The target is a glutaredoxin domain-containing protein.

Target sequence: MKVKVYSTEWCPWCTKVKEWLKENKVKFEEKNVGEDQKAAIEMIEKTGQRGVPVTIYTDKKGKENVIIGYNVAELEKIKG

Starting nanobody binder, numbered sequentially along the chain: DVQLVESGGGLVQAGGSLRLSCAASGFTFSNSAMYWGRQAPGKGREWVSGIDYDGDSTAYASSVKGRFTISRDNAKNTLYLQMNNLKPEDTALYYCVKDKLDNLGWVFYGPEYNYWGQGTQVTVSS

The predicted pose of the binder on its target:
């Protein structure tokens, strides 16, 4: 399972997503789009989203799935 | 015109409590996530807490979690911050913050996309 979270330093809802992932023992890579311009471009190119958090996870079939914002119902899908 | 007017700041001893209020007008308050930010002397602005449009979801900076409680009253167009067990490091100008987009919460577009009030000063003496 590959999980990537696009975030910024000033982002309350990003904090909620990261807390959820940690509480559920989901490993993730964080990309700070406020400090890393390549990460910001990657987020926009892959998802069309300019706001954070954006979570991308690769499911068992190798498909990338996009979760926009702090959405617990969508985050639960990471667990399968 | 969006107006955000903070009140309730003051001088308090360490360990004390204050409740901040923010009177909001010029937009549909119940359609907007709201935030508290602060700026300590000689430091940049930092976020303190956030709350979604109906109050179902809240978020807190690690430095205030467990001590501060954000709430809202959509009937009165008012945002609140209950601050307990105050510490000298909480000394700052506290700002009521609204997303420039009518954003219900759960997504953040950056500080340049926000309205900030004029602030209310909180000073915590040791």
């Amino acid at each position: 399972m590959k999980v990537k979270v696009y975030s910024t330093e000033w982002c309350p809802w990003c904090t909620k997503v990261k807390e959820w992932l940690k509480e559920n023992k989901v490993k993730f890579e964080e990309k700070n789009v406020g400090e890393d311009q390549k990460a910001a471009i990657e987020m926009i190119e892959k998802t069309g989203q300019r706001g954070v958090p954006v979570t991308i996870y690769t499911d068992k079939k190798g498909k990338e799935n996009v979760i926009i914002g702090y959405n617990v119902a969508e985050l639960e899908k990471i667990k399968g | 015109d969006v107006q955000l007017v903070e009140s309730g700041g003051g001088l308090v001893q360490a360990g004390g409590s204050l409740r901040l209020s923010c009177a909001a007008s010029g937009f549909t308050f119940s359609n907007s996530a709201m935030y508290w930010g602060r700026q300590a002397p000689g430091k940049g602005r930092e976020w303190v807490s956030g709350i979604d449009y109906d109050g179902d979801s809240t978020a807190y900076a690690s430095s205030v979690k467990g001590r501060f409680t954000i709430s809202r009253d959509n009937a009165k167009n008012t945002l609140y911050l209950q601050m307990n067990n105050l510490k000298p490091e909480d000394t700052a100008l506290y700002y009521c913050v609204k997303d420039k987009l009518d954003n219900l919460g759960w997504v953040f577009y950056g500080p340049e996309y926000n309205y900030w009030g004029q602030g209310t000063q909180v000073t915590v003496s040791s």

All structures and binding outcomes described here were predicted by computation rather than measured.

## Mutant 1

Three binder edits, Y to R at position 35, S to N at 57 and F to I at 108, were strongly disfavored by the calculation relative to the starting design. Binder Y35 and F108 had covered target W10 and P12, with Y35 also hydrogen bonding to target W13. Losing both rings may have undermined this patch, but the mutant could not be placed reliably.

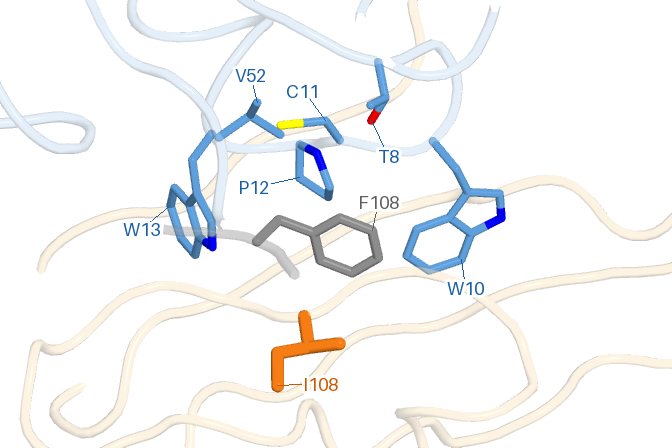
F to I at position 108 is overlaid on the earlier pose near target W10, C11 and P12, with the old side chain gray, the new one orange and target residues blue. In every panel, a dashed line is a polar contact in that particular model; the text goes by what most predictions agree on, which may be fewer bonds.

## Mutant 2

With Y to P at position 35, F to Y at 108 and Y to G at 109, the nanobody was much less likely to bind, by the model. No dependable pose emerged. Proline could not supply the hydrogen bond to target W13 and may have distorted its strand, while glycine removed the side chain that had rested on target G51.

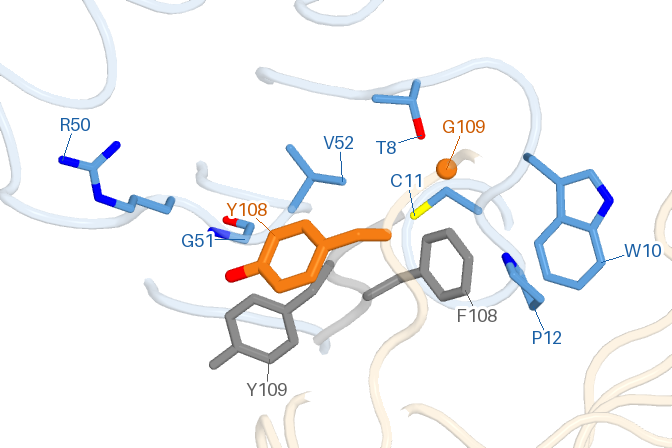
F to Y at position 108 and Y to G at 109 are overlaid on the earlier pose near target W10 and G51.

## Mutant 3

W to L at position 106 and G to S at 110 were together predicted to be beneficial, giving a new best design so far. Binder W106 had lain against target Y70, whereas L106 settled among target G51, V52, P53, I68 and G69. Binder G105 took over the backbone hydrogen bond to target Y70. Leucine probably suited this nonpolar surface, although its neighbors lost some packing and S110, which made no lasting contact, may have helped indirectly.

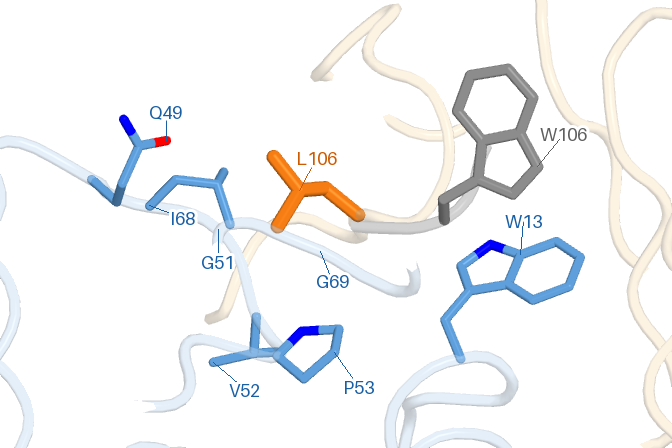
W to L at position 106 is shown near target V52, P53 and I68, with the old binder overlaid on the new pose.

## Mutant 4

The calculation favored S to I at position 57, F to Y at 108 and Y to L at 109, and all three were carried forward. Binder S57 had touched target W13; I57 instead laid its larger nonpolar side chain against target P12, T15 and K16. Binder Y108 kept contact with target R50 and added G51, while position 109 traded packing against target V33, A40 and R50 for W10 and V52.

The pose also shifted. At the cost of some contacts from binder Y35 and W47, binder G50 gained a backbone hydrogen bond with target W10, and binder D52 a salt bridge with target K16. No single edit could be credited.

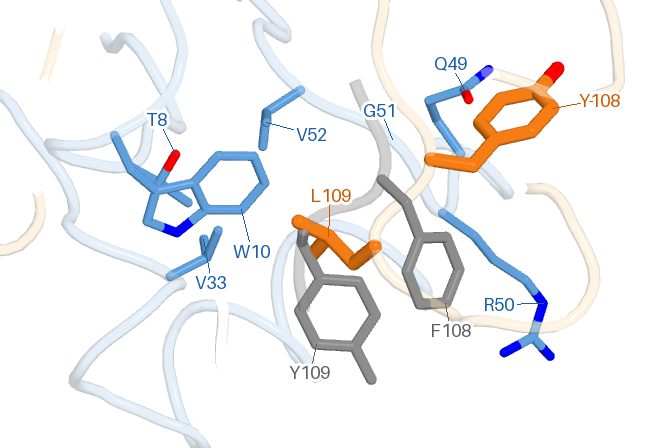
Y to L at position 109 and F to Y at 108 are shown with target W10, R50, G51 and V52.

## Mutant 5

G to Y at position 50 and D to G at 52 were predicted to be highly deleterious. The complex could not be modelled with confidence. Glycine removed the charge that had paired with target K16, and tyrosine plausibly crowded the close backbone approach to target W10.

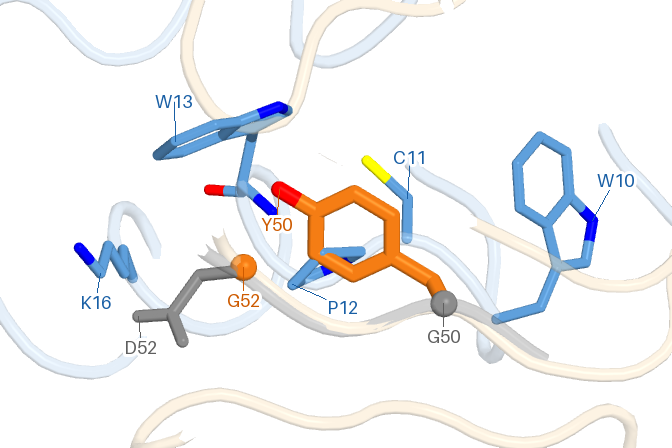
G to Y at position 50 and D to G at 52 are overlaid on the earlier pose near target W10 and K16.

## Mutant 6

A single edit, L to D at position 104, made the nanobody more likely to bind, by the model, and joined the best design so far. Neither residue touched the target consistently, so contacts did not explain the gain. Aspartate may simply have suited an exposed position in the CDR3 loop.

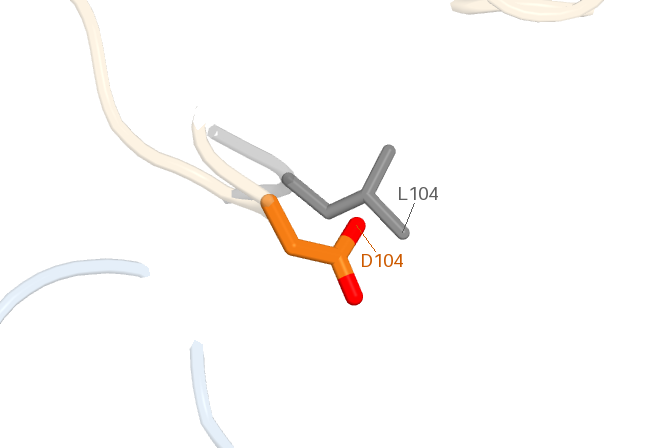
L to D at position 104 is shown with no target residue close enough to draw.

## Mutant 7

The combination of I to V at position 57, T to N at 58 and G to M at 105 was strongly disfavored by the calculation. Binder position 57 left target P12, T15 and K16 for W13 and Y70. Binder M105 touched target I68 but lacked glycine's backbone bond to Y70. The shifted pose also lost the backbone bond to target W10 and the salt bridge to K16, which a new hydrogen bond from binder N58 apparently could not offset.

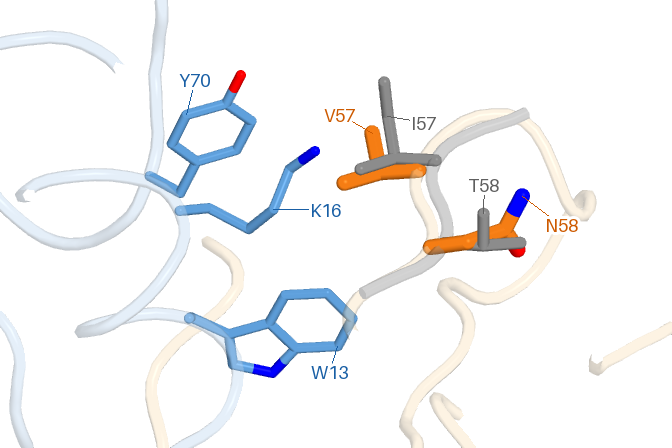
I to V at position 57 and T to N at 58 are shown near target W13, K16 and Y70, with the old binder overlaid on the new pose.

## Mutant 8

I to L at position 57, L to I at 106 and V to T at 107 made binding far less likely, by the model. Binder L57 only grazed the target, I106 lost target V52 and G69, and T107 kept its backbone bond but no longer packed against target W10 and C11. Side-chain sizes hardly changed, suggesting that branching and polarity mattered.

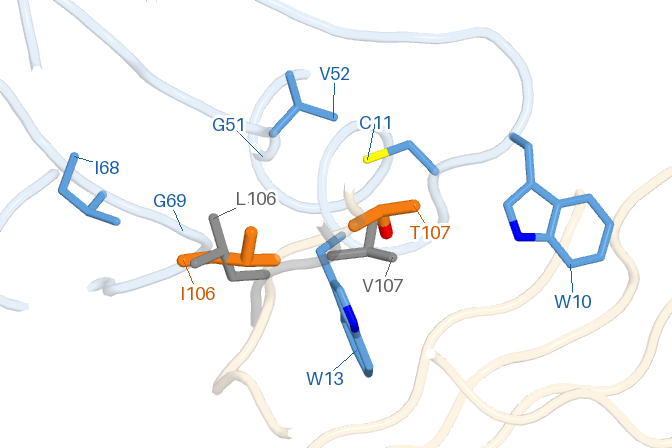
L to I at position 106 and V to T at 107 are shown with target W10, C11, V52 and I68.

## Mutant 9

D to T at position 52 and V to N at 107 were predicted to be deleterious. Neutral threonine could not keep the salt bridge to target K16. Binder N107 gained a hydrogen bond to target W10, but binder Y35 and L109 stopped packing against that ring, so the new polar contact seemed a poor exchange.

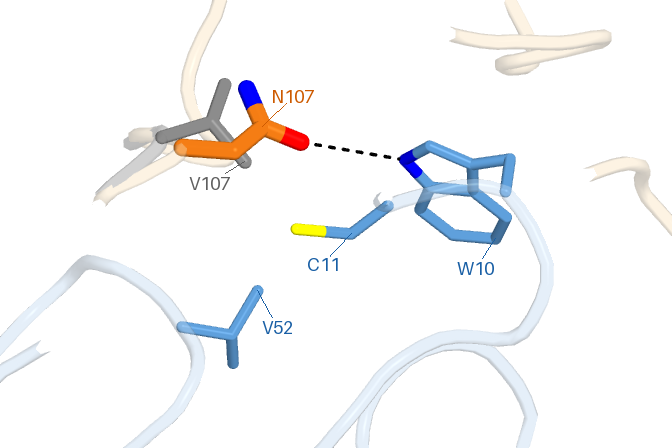
V to N at position 107 is shown with target W10, C11 and V52.

## Mutant 10

Y to G at position 53, I to Y at 57 and L to M at 109 were heavily disfavored by the calculation. Binder position 53 lost target W13, and Y57 made no stable contact despite its bulk. Binder M109 retained only target V33, giving up W10, V52 and the backbone bond to R50. Any of these losses could have contributed.

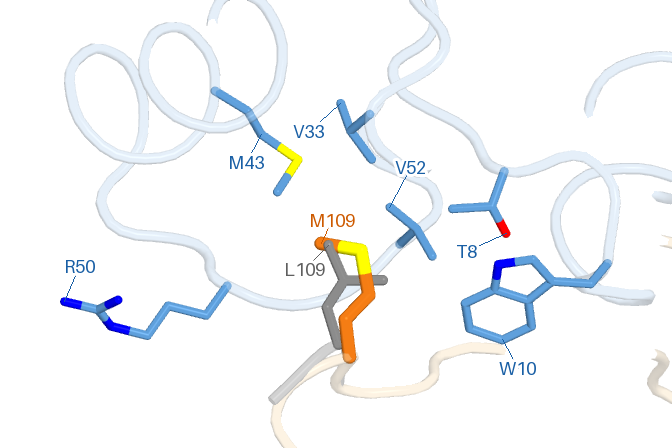
L to M at position 109 is shown with target W10, V33, R50 and V52.

## Mutant 11

After A to Y at position 33 and G to W at 50, binding was much less likely, by the model, and no reliable pose was found. Binder A33 had touched target W13, and binder G50 had bonded to the backbone of target W10. Large rings probably could not fit where these small residues had sat.

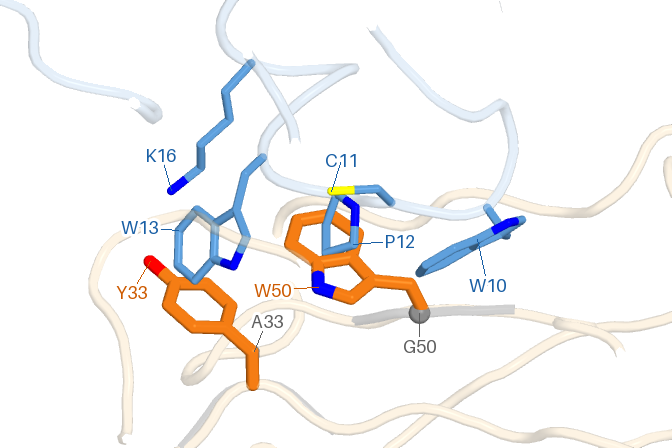
G to W at position 50 and A to Y at 33 are overlaid on the earlier pose near target W10 and W13.

## Mutant 12

On its own, Y to K at position 108 was predicted to be highly deleterious. Tyrosine had packed against target R50 and G51, whereas lysine merely brushed G51. The binder shifted, losing its backbone bond to target W10 and salt bridge to K16. A flat ring likely suited the target arginine better than a flexible chain of like charge.

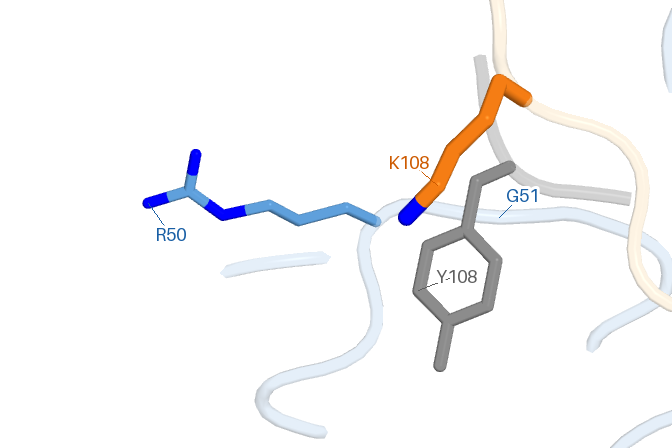
Y to K at position 108 is shown with target R50 and G51.

## Mutant 13

A to V at position 59 was disfavored by the calculation. Valine kept alanine's contacts with target W10 and C11 and added P12. However, hydrogen bonds from binder G50 to target W10 and from binder S62 to target E35 disappeared. The extra bulk may have held the surfaces slightly apart.

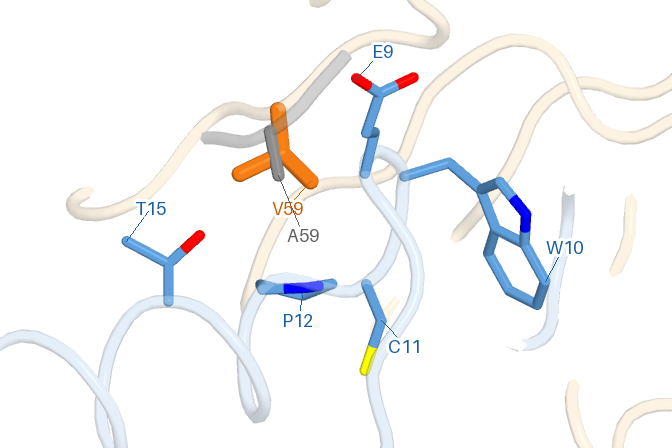
A to V at position 59 is shown with target W10, C11 and P12.

## Mutant 14

Y to L at position 35 and D to W at 52 left the nanobody far less likely to bind, by the model. Binder L35 kept target W10 but lost P12 and the hydrogen bond to W13. Binder W52 reached target P12 and Y70 yet forfeited the salt bridge. Its broader packing apparently could not replace these specific polar interactions.

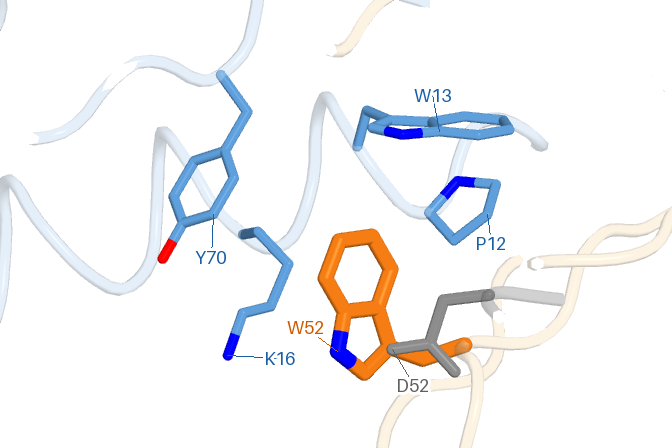
D to W at position 52 is shown with target P12, W13, K16 and Y70.

## Mutant 15

For L to T at position 106, Y to Q at 108 and L to F at 109, the predicted effect was strongly deleterious. Binder F109 extended its packing to target M43 and R50. That gain was presumably outweighed as binder T106 lost target G51 and G69, and binder Q108 only skimmed target R50 and G51.

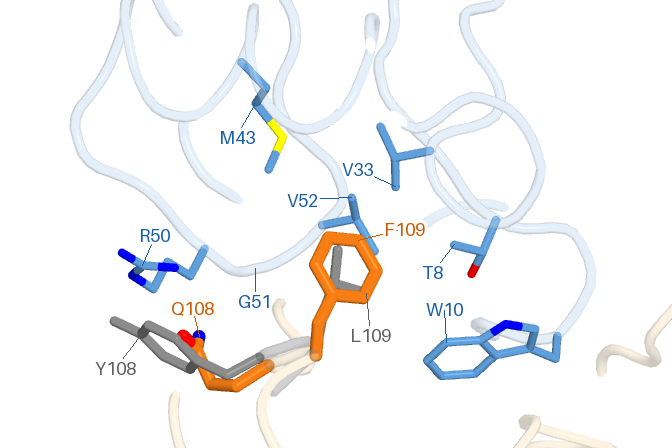
L to F at position 109 and Y to Q at 108 are shown with target W10, M43, R50 and G51.

## Mutant 16

D to S at position 52 with V to F at 107 was sharply disfavored by the calculation. Binder F107 retained valine's contacts and added packing against target V52, but serine lost the salt bridge to target K16. Binder Y35 also disengaged from target W10 and W13. This echoed mutant 9, although neither mutant separated the effects of the two positions.

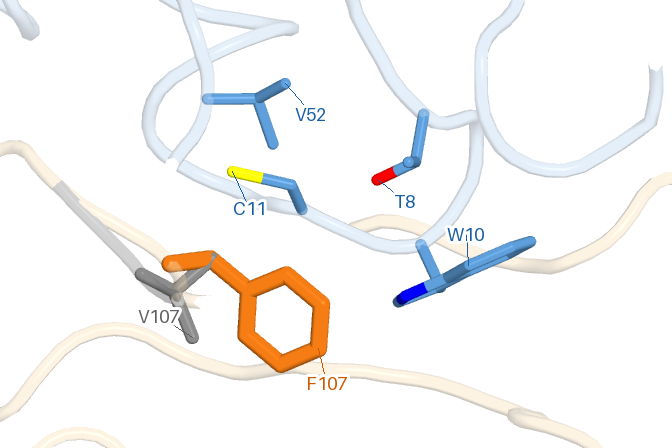
V to F at position 107 is shown with target W10, C11 and V52.

## Mutant 17

I to F at position 57 and L to H at 106 made binding much less likely, by the model. The pose was too uncertain to interpret. Rigid rings may have fitted poorly where isoleucine had met target P12, T15 and K16 and leucine had met target V52 and I68.

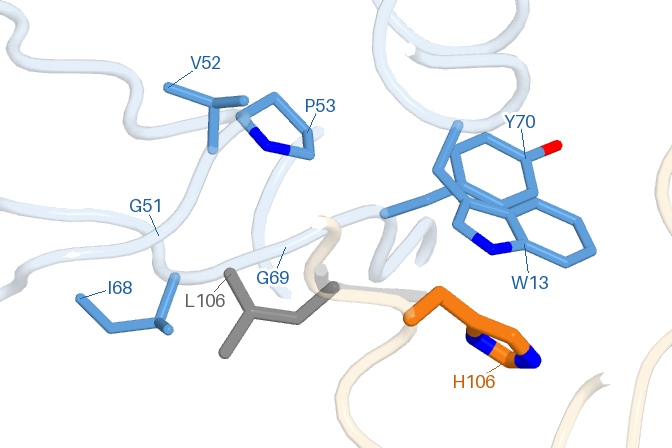
L to H at position 106 is overlaid on the earlier pose near target G51, V52, I68 and G69.

## Mutant 18

Y to W at position 53 and G to Y at 105 were predicted to be severely deleterious. Binder W53 lost target W13, while binder Y105 touched target N71 instead of bonding to the backbone of Y70. As in mutant 7, which also replaced this glycine, the pose shifted and the salt bridge broke. Glycine may have allowed a loop shape that larger residues hindered.

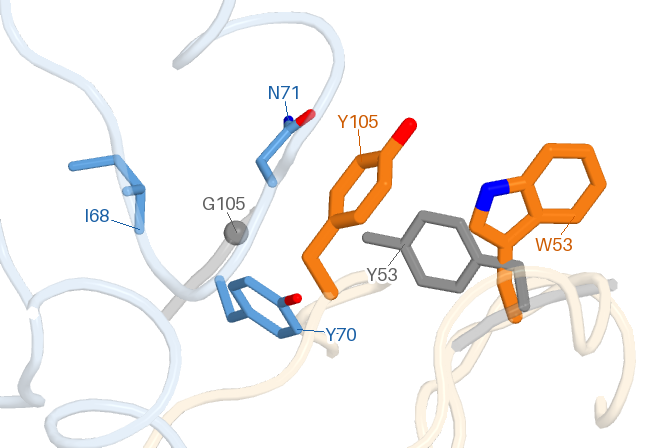
G to Y at position 105 and Y to W at 53 are shown with target I68, Y70 and N71, with the old binder overlaid on the new pose.

## The final design

The overall best was mutant 6, which was far more likely to bind than the starting design, by the model. It carried S to I at position 57, L to D at 104, W to L at 106, F to Y at 108, Y to L at 109 and G to S at 110.

Final sequence: DVQLVESGGGLVQAGGSLRLSCAASGFTFSNSAMYWGRQAPGKGREWVSGIDYDGDITAYASSVKGRFTISRDNAKNTLYLQMNNLKPEDTALYYCVKDKLDNDGLVYLSPEYNYWGQGTQVTVSS

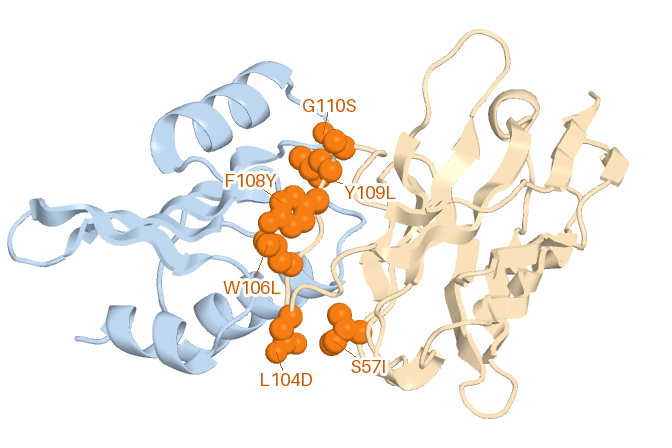
The final complex is shown with the target pale blue, the binder pale orange and side chains that differ from the start as orange spheres.

The predictions favored a binder that surrounded target W10, C11, P12 and W13. Binder Y35 supplied a ring and a hydrogen bond, Y53 covered target W13, and small residues at binder positions 33, 50 and 59 appeared to permit a close approach. Beside target K16, the preferred binder residues were a negatively charged aspartate at 52 and an isoleucine at 57.

In CDR3, the calculation favored aspartate at 104, glycine at 105, aliphatic side chains at 106, 107 and 109, and an aromatic ring at 108. Binder G105, V107 and L109 anchored this loop through backbone hydrogen bonds to target Y70, V52 and R50, respectively.

Single edits argued against lysine at binder position 108 and extra bulk at 59. Combined edits argued, less specifically, against enlarging positions 33, 50 or 105, removing the charge at 52, replacing Y35, or making 106 and 107 polar. Added packing was generally disfavored by the calculation when it came at the expense of the salt bridge or these backbone bonds.